# Design review: a nanobody against thymidylate synthase

The nanobody covers a patch of thymidylate synthase where a strand near the start of the chain shown lies beside a helix. The strand offers exposed backbone and a mix of charged and hydrophobic side chains, while the helix face is mostly polar. All structures and binding effects here come from computation, and none is an experimental finding.

Target, possibly a single domain: MERKYELSTGILECYPLYAIFHFNAPFYDRDEAKEFVQTIDTHYKNRKCVVISNREMAKNVNPEVYNSVKSKCVIGIAIVSNSEIVKKEAYNEQGLFEGAFSYFGTIEEAEDWAKTVISDY

Starting nanobody: EVQLVESGGGLVQPGGSLRLSCAASGFTVNDYFVAWFRQAPGKEREGVSGILADIGLTYYADSVKGRFTISSDNAKNTVYLQMNSLRPEDTAVYYCARAADKNVVSPFRIDKGYWGKGTLVTVSS

Co-folded model of the target and the binder:
């Protein structure tokens, strides 16, 4: 782990090829996305990364943030959850992100996928 | 003990400039997220700008972006807020605050940190 950041919406753990975000907030909209993107783009600078979003419960994520707040560093998103509600939310988000997007039941699966996405980029 | 002392407030005409200083002691300013907040009479306190200098992270409220610049000088252990093109709506008491620990980079979490006593900025013709 290179560094951990405490954001308004959760804890961001940055690794060399991917970041794990432990989402812990009632919703995620444009201002939250600006905070996230500013932090992750500053950390990774010219590097590319995958974001692994660990979601334990359904959240009010505004899907428009994928088009209105763009990161220069993030090339893939993995949603991690065991919730069918979160899975349905992730399905609705998939078409709005212009990169690799997938859903997993465990962080370990998402980490393996992230390494493949970075390797193929 | 952690202390933050603001200075540089005063009376200025619309369109003028001021530079606020936040002199810190008890910690190294570059190692922590440090932010400026402001509170106008009868209004809630709001975040203005923040910096985590060791990685170059900065935040600006939309209302001040392009007019205000946050910076730090580690040798003087001081954070600055350069305020240009000031407007009457910028009139407020300005506070400097430090995050509770080195990992916190959000204005919403800084309210449990360390705060200065504030410096008054008045923008009036």
């Amino acid at each position: 782990m290179e560094r951990k950041y405490e954001l308004s919406t959760g804890i961001l753990e940055c690794y060399p090829l991917y970041a794990i975000f432990h989402f812990n907030a009632p919703f995620y909209d444009r201002d939250e996305a600006k905070e996230f993107v500013q932090t992750i783009d500053t950390h990774y600078k010219n590097r590319k990364c995958v974001v692994i979003s660990n979601r334990e419960m359904a959240k009010n994520v505004n899907p428009e943030v994928y088009n209105s707040v763009k990161s220069k560093c993030v090339i893939g998103i993995a949603i991690v959850s065991n919730s069918e509600i979160v899975k349905k939310e992730a399905y609705n988000e998939q078409g709005l992100f212009e990169g690799a997007f997938s859903y997993f039941g465990t962080i370990e699966e998402a980490e393996d996928w992230a390494k493949t996405v970075i390797s193929d980029y | 003990e952690v202390q933050l002392v603001e200075s540089g407030g005063g009376l200025v005409q619309p369109g003028g400039s001021l530079r606020l200083s936040c002199a810190a002691s008890g910690f190294t300013v570059n190692d922590y997220f440090v932010a400026w907040f402001r509170q106008a009479p009868g209004k809630e306190r709001e975040g203005v700008s923040g910096i985590l200098a060791d990685i170059g992270l900065t935040y600006y409220a939309d209302s001040v972006k392009g007019r205000f610049t946050i910076s730090s000088d580690n040798a003087k252990n001081t954070v600055y807020l350069q305020m240009n093109s000031l407007r009457p709506e910028d009139t407020a008491v300005y506070y400097c605050a430090r995050a509770a620990d080195k990992n916190v980079v959000s204005p919403f979490r800084i309210d449990k940190g360390y705060w200065g006593k504030g410096t008054l900025v008045t923008v009036s013709s």

Numbering runs sequentially along each chain, not by an antibody scheme. Initially, CDR3 follows the target strand from K4 to S8, and CDR2 reaches from target R3 and Y5 to Q38 and T42 on the helix. Each variant is made from the incumbent, the best design so far.

## 1. I55V + P107G

I55 in CDR2 rests against target Y5 and T42, and P107 in CDR3 grazes target E35. The variant is predicted to bind far worse and has no reliable pose. A smaller hydrophobic contact or a looser loop could each be responsible.

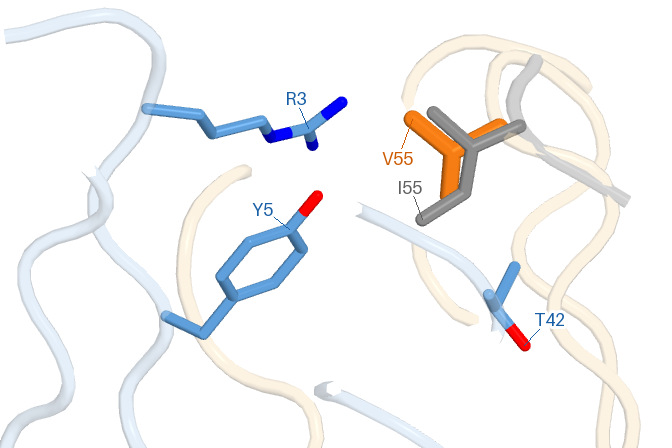
I55V near target R3, Y5 and T42, with the old side chain gray, the new one orange and target residues blue. The close-ups each come from a single predicted structure, whose polar contacts are dashed; the discussion ignores those that don't recur across predictions.

## 2. V105N

V105 in CDR3 sits against target Y5 and L7 and pairs its backbone with that of target E6. Predicted affinity decreases sharply. No dependable pose emerges, probably because a polar amide is costly to bury against aromatic and aliphatic side chains.

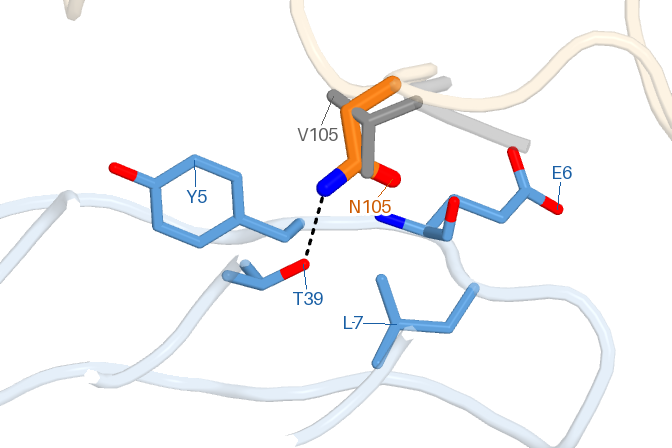
V105N with target Y5, E6, L7 and T39.

## 3. N103D + V104T + D111N

In CDR3, N103 contacts target K4 and pairs backbones with target E6. Binder V104 leans on E6, and binder D111 has no lasting target contact. This variant is predicted to bind better and becomes the incumbent.

D103 keeps the backbone pairing and forms a salt bridge with K4, T104 hydrogen-bonds to E6, and N111 stays unengaged. Giving charged target residues polar partners plausibly helps, though no swap can be credited alone.

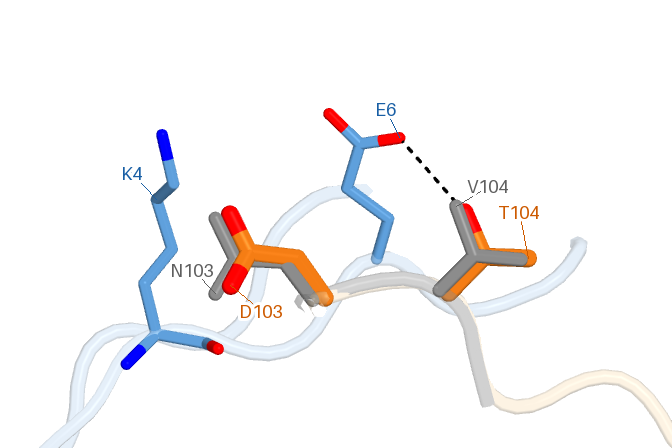
N103D and V104T with target K4 and E6.

## 4. I55E

I55 in CDR2 lies against target Y5 and T42. With glutamate there, predicted affinity decreases, and the incumbent stays.

The pose shifts. E55 forms a salt bridge with target R3, but binder D54 loses its own, and binder L57 and T58 let go of target T42 and Q38. CDR3 gains some strand contacts, which apparently cannot repay the lost hold on the helix.

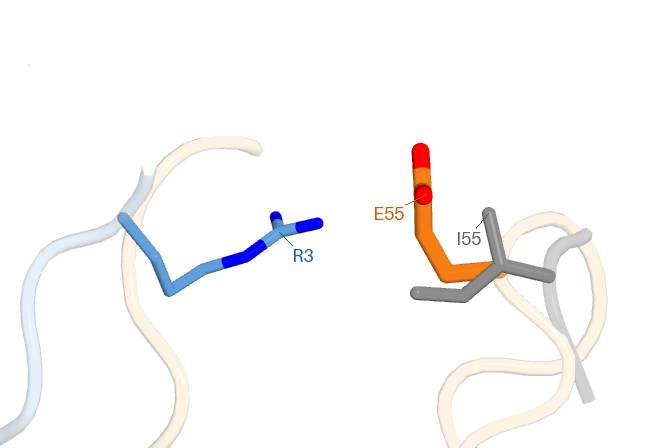
I55E beside target R3, with the old binder laid onto the new pose.

## 5. L52Q

L52 in CDR2 only brushes target R3 and Y5. The swap is predicted to make binding far worse.

Q52 still grazes R3, but the binder moves, losing the salt bridge from D54 to target R3, the I55 contact with target T42 and the T58 bond to target Q38. Leucine may support the shape of CDR2 despite making little contact itself.

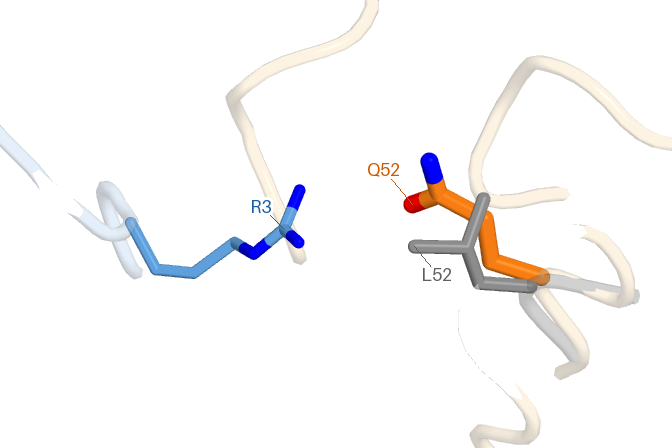
L52Q beside target R3, with the old binder superimposed on the new pose.

## 6. A99D

A99 in CDR3 makes no persistent contact with the target. Predicted affinity increases, and D99 is carried forward. The aspartate has no steady target partner either, so its contacts do not explain the gain.

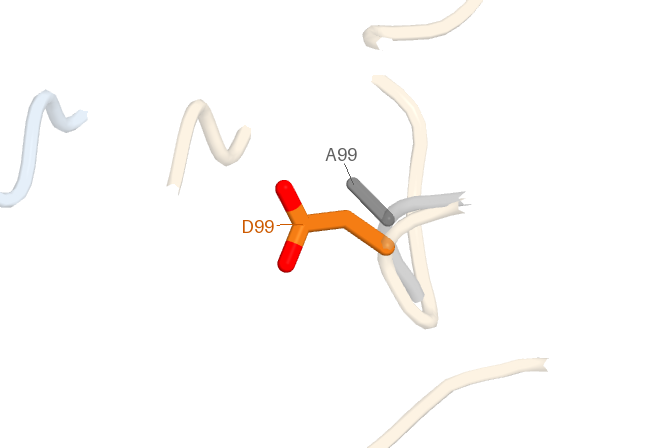
A99D, with the old binder laid onto the new pose and no target residue close enough to draw.

## 7. Y59F + K102W + T104I

Y59 in CDR2 contacts target L7 and hydrogen-bonds to target T39. In the current incumbent's CDR3, K102 skims target R3, and T104 lightly touches target R3, K4 and E6. The variant is predicted to bind much worse and cannot be placed reliably. Removing the tyrosine hydroxyl may hurt, as may setting hydrophobic groups beside charged residues.

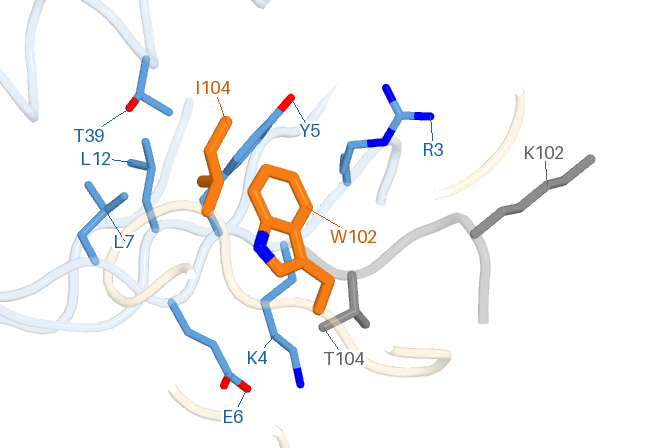
T104I and K102W laid onto the earlier pose, with target R3, K4, Y5, E6, L7, L12 and T39.

## 8. L57I + D103A + T104Q

L57 in CDR2 nestles against target Y5 and T42. In CDR3, D103 now pairs backbones with target K4, and T104 sits loosely by target R3, K4 and E6. A large decrease in predicted affinity follows, with no trustworthy pose. Altered branching, a lost negative charge and a longer side chain are all possible causes.

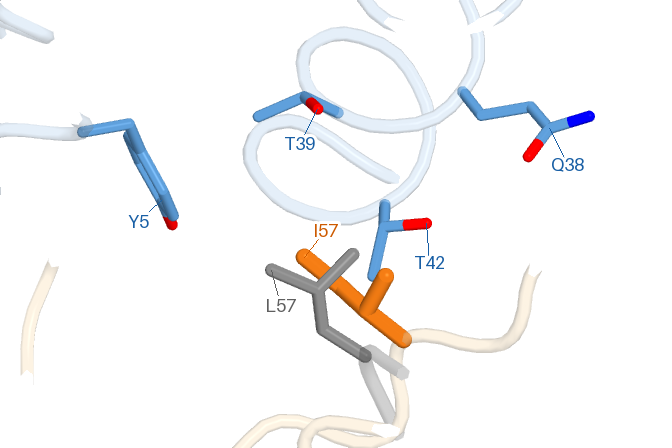
L57I with target Y5, Q38, T39 and T42.

## 9. K102E + F108L

Both sites are in CDR3, where K102 grazes target R3 and F108 lies against target L7, S8 and E35. Together the swaps greatly decrease predicted affinity.

E102 makes a backbone hydrogen bond to R3, but L108 has no steady target contact, and binder S106 no longer presses against target E6. Either the charge reversal or the missing ring might unsettle the loop.

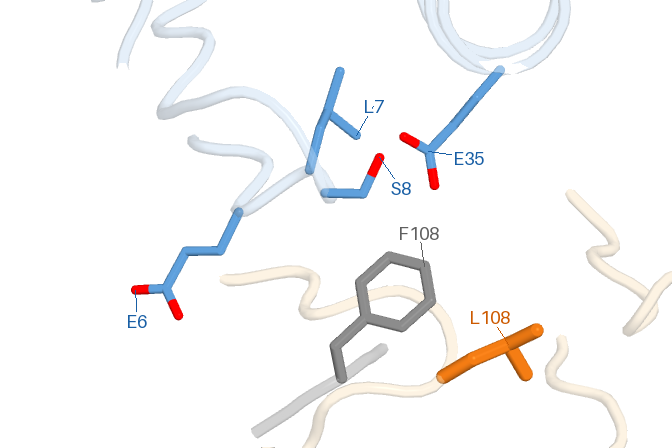
F108L with target E6, L7, S8 and E35.

## 10. K102R

Here binder K102, in marginal contact with target R3, changes alone. The arginine version is predicted to bind far worse.

R102 gains a backbone hydrogen bond to R3 but brings its positive charge close to that arginine. Binder F108 leaves target L7 and S8, while binder R109 gains a salt bridge with target E6. Repulsion from R3 is a plausible cost.

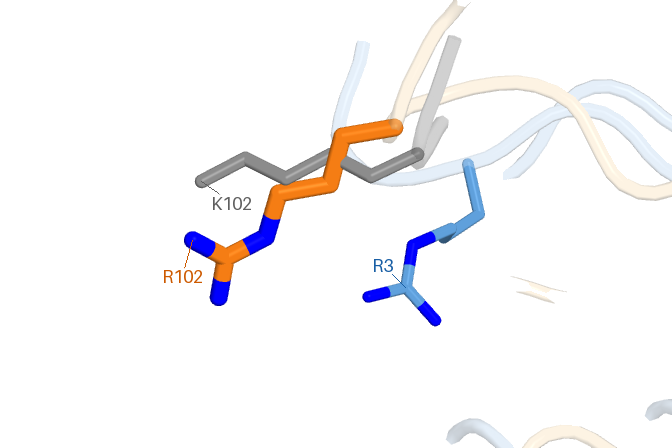
K102R beside target R3.

## 11. S106T

S106 in CDR3 fits against target E6 and hydrogen-bonds to it. Predicted affinity decreases with threonine.

T106 keeps the contact but loses the bond, and binder F108 parts from target L7, S8 and E35. The added methyl group may turn the hydroxyl away from its partner.

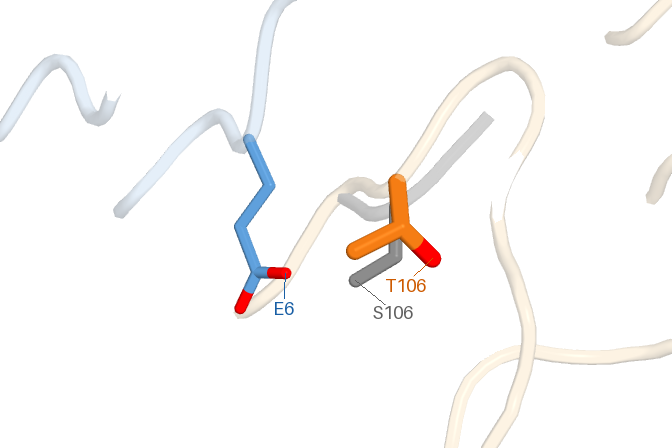
S106T beside target E6.

## 12. I55L + T104G

In the incumbent, I55 in CDR2 contacts target T42 and K45, with a backbone hydrogen bond to K45. T104 in CDR3 brushes target R3, K4 and E6. The pair is predicted to bind much worse, and its pose is unresolved. Both swaps remove beta-branching, which could spoil the fit at the helix end or loosen CDR3.

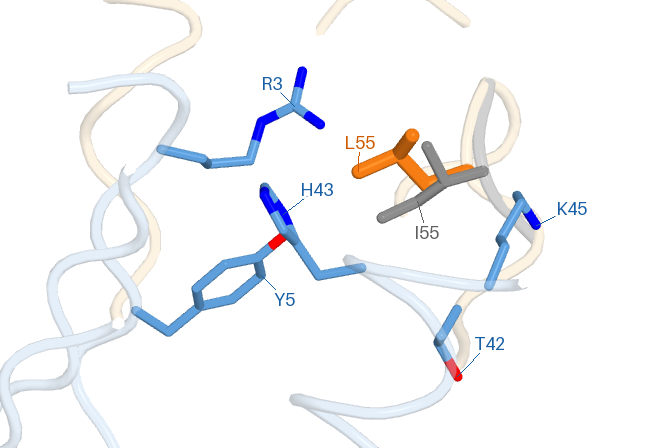
I55L laid onto the earlier pose, with target R3, Y5, T42, H43 and K45.

## 13. Y59N

Y59 in CDR2 spans strand and helix, touching target L7 and bonding to target T39. This variant is predicted to bind worse.

N59 holds neither partner. Binder T58 also loses its bond to target Q38, and binder F108 its contact with target E35. Asparagine is probably too short to bridge the gap.

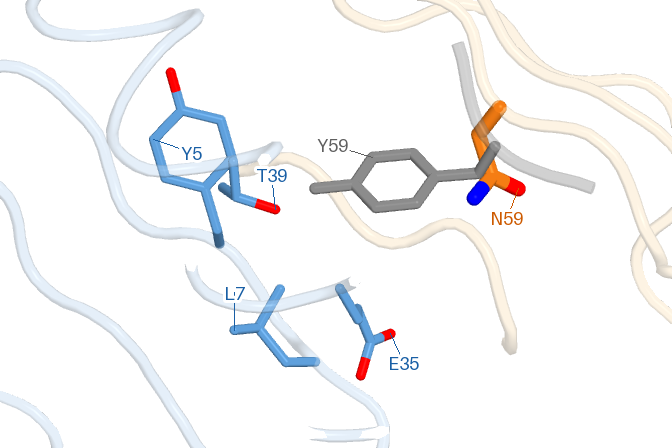
Y59N with target Y5, L7, E35 and T39.

## 14. D54E + I110D

D54 in CDR2 forms a salt bridge with target R3, while I110 in CDR3 has no stable target contact. Predicted affinity increases, and both swaps join the incumbent.

E54 keeps the salt bridge, and D110 stays unengaged. Binder T104 and R109 settle against target E6, and R109 bonds to the backbone of target L7. Binder F108 loses its target contacts, suggesting that they are dispensable here. Glutamate's longer reach or a rearranged CDR3 could account for the gain.

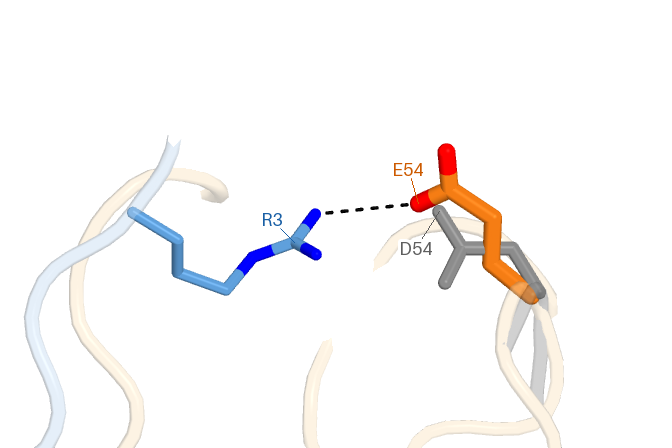
D54E beside target R3.

## 15. S106L + R109Y

In CDR3, S106 hydrogen-bonds to target E6, and R109 lies along E6 while bonding to the backbone of target L7. Predicted affinity decreases steeply, leaving no credible pose and the incumbent unchanged. These bulky, less polar replacements probably disrupt the hydrogen bonding, though their effects cannot be separated.

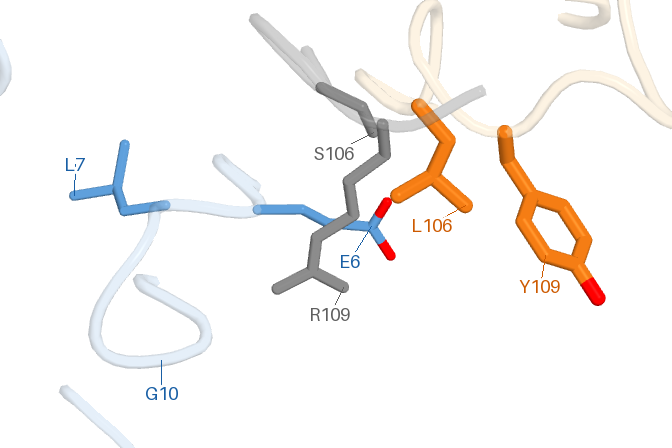
R109Y and S106L laid onto the earlier pose, with target E6, L7 and G10.

## The resulting design

The best design is variant 14, carrying D54E + A99D + N103D + V104T + I110D + D111N. It is predicted to bind far better than the start, and its interface is modelled with confidence.

Final nanobody: EVQLVESGGGLVQPGGSLRLSCAASGFTVNDYFVAWFRQAPGKEREGVSGILAEIGLTYYADSVKGRFTISSDNAKNTVYLQMNSLRPEDTAVYYCARDADKDTVSPFRDNKGYWGKGTLVTVSS

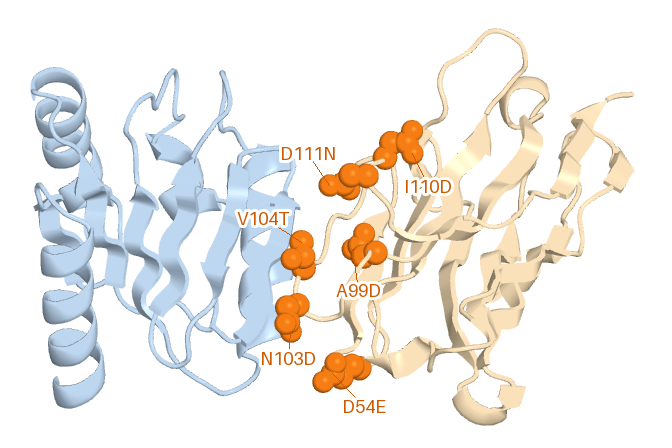
The final complex, with the target pale blue, the binder pale orange and side chains that differ from the start as orange spheres.

## What this target wants

Along the strand, the predictions favor a CDR3 that pairs its backbone with target K4 and E6 through binder positions 103 and 105. Hydrophobic V105 covers target Y5, and small, polar S106 bonds to E6, with binder T104, R109 and N111 gathered around the same glutamate.

Toward the helix, they favor keeping CDR2 largely intact: aliphatic I55 and L57 against target T42, the T58 backbone bond to target Q38, Y59 reaching target T39, and leucine at 52. An acid at binder position 54 complements target R3.

Every predicted improvement adds an aspartate to CDR3, at 99, 103 or 110, although only D99 is tested alone. Placement matters, since glutamate at 55 lowers predicted affinity even while forming a salt bridge. The predictions also argue against polar swaps at binder positions 52 and 105, a short side chain at 59, and even the conservative changes to arginine at 102 and threonine at 106.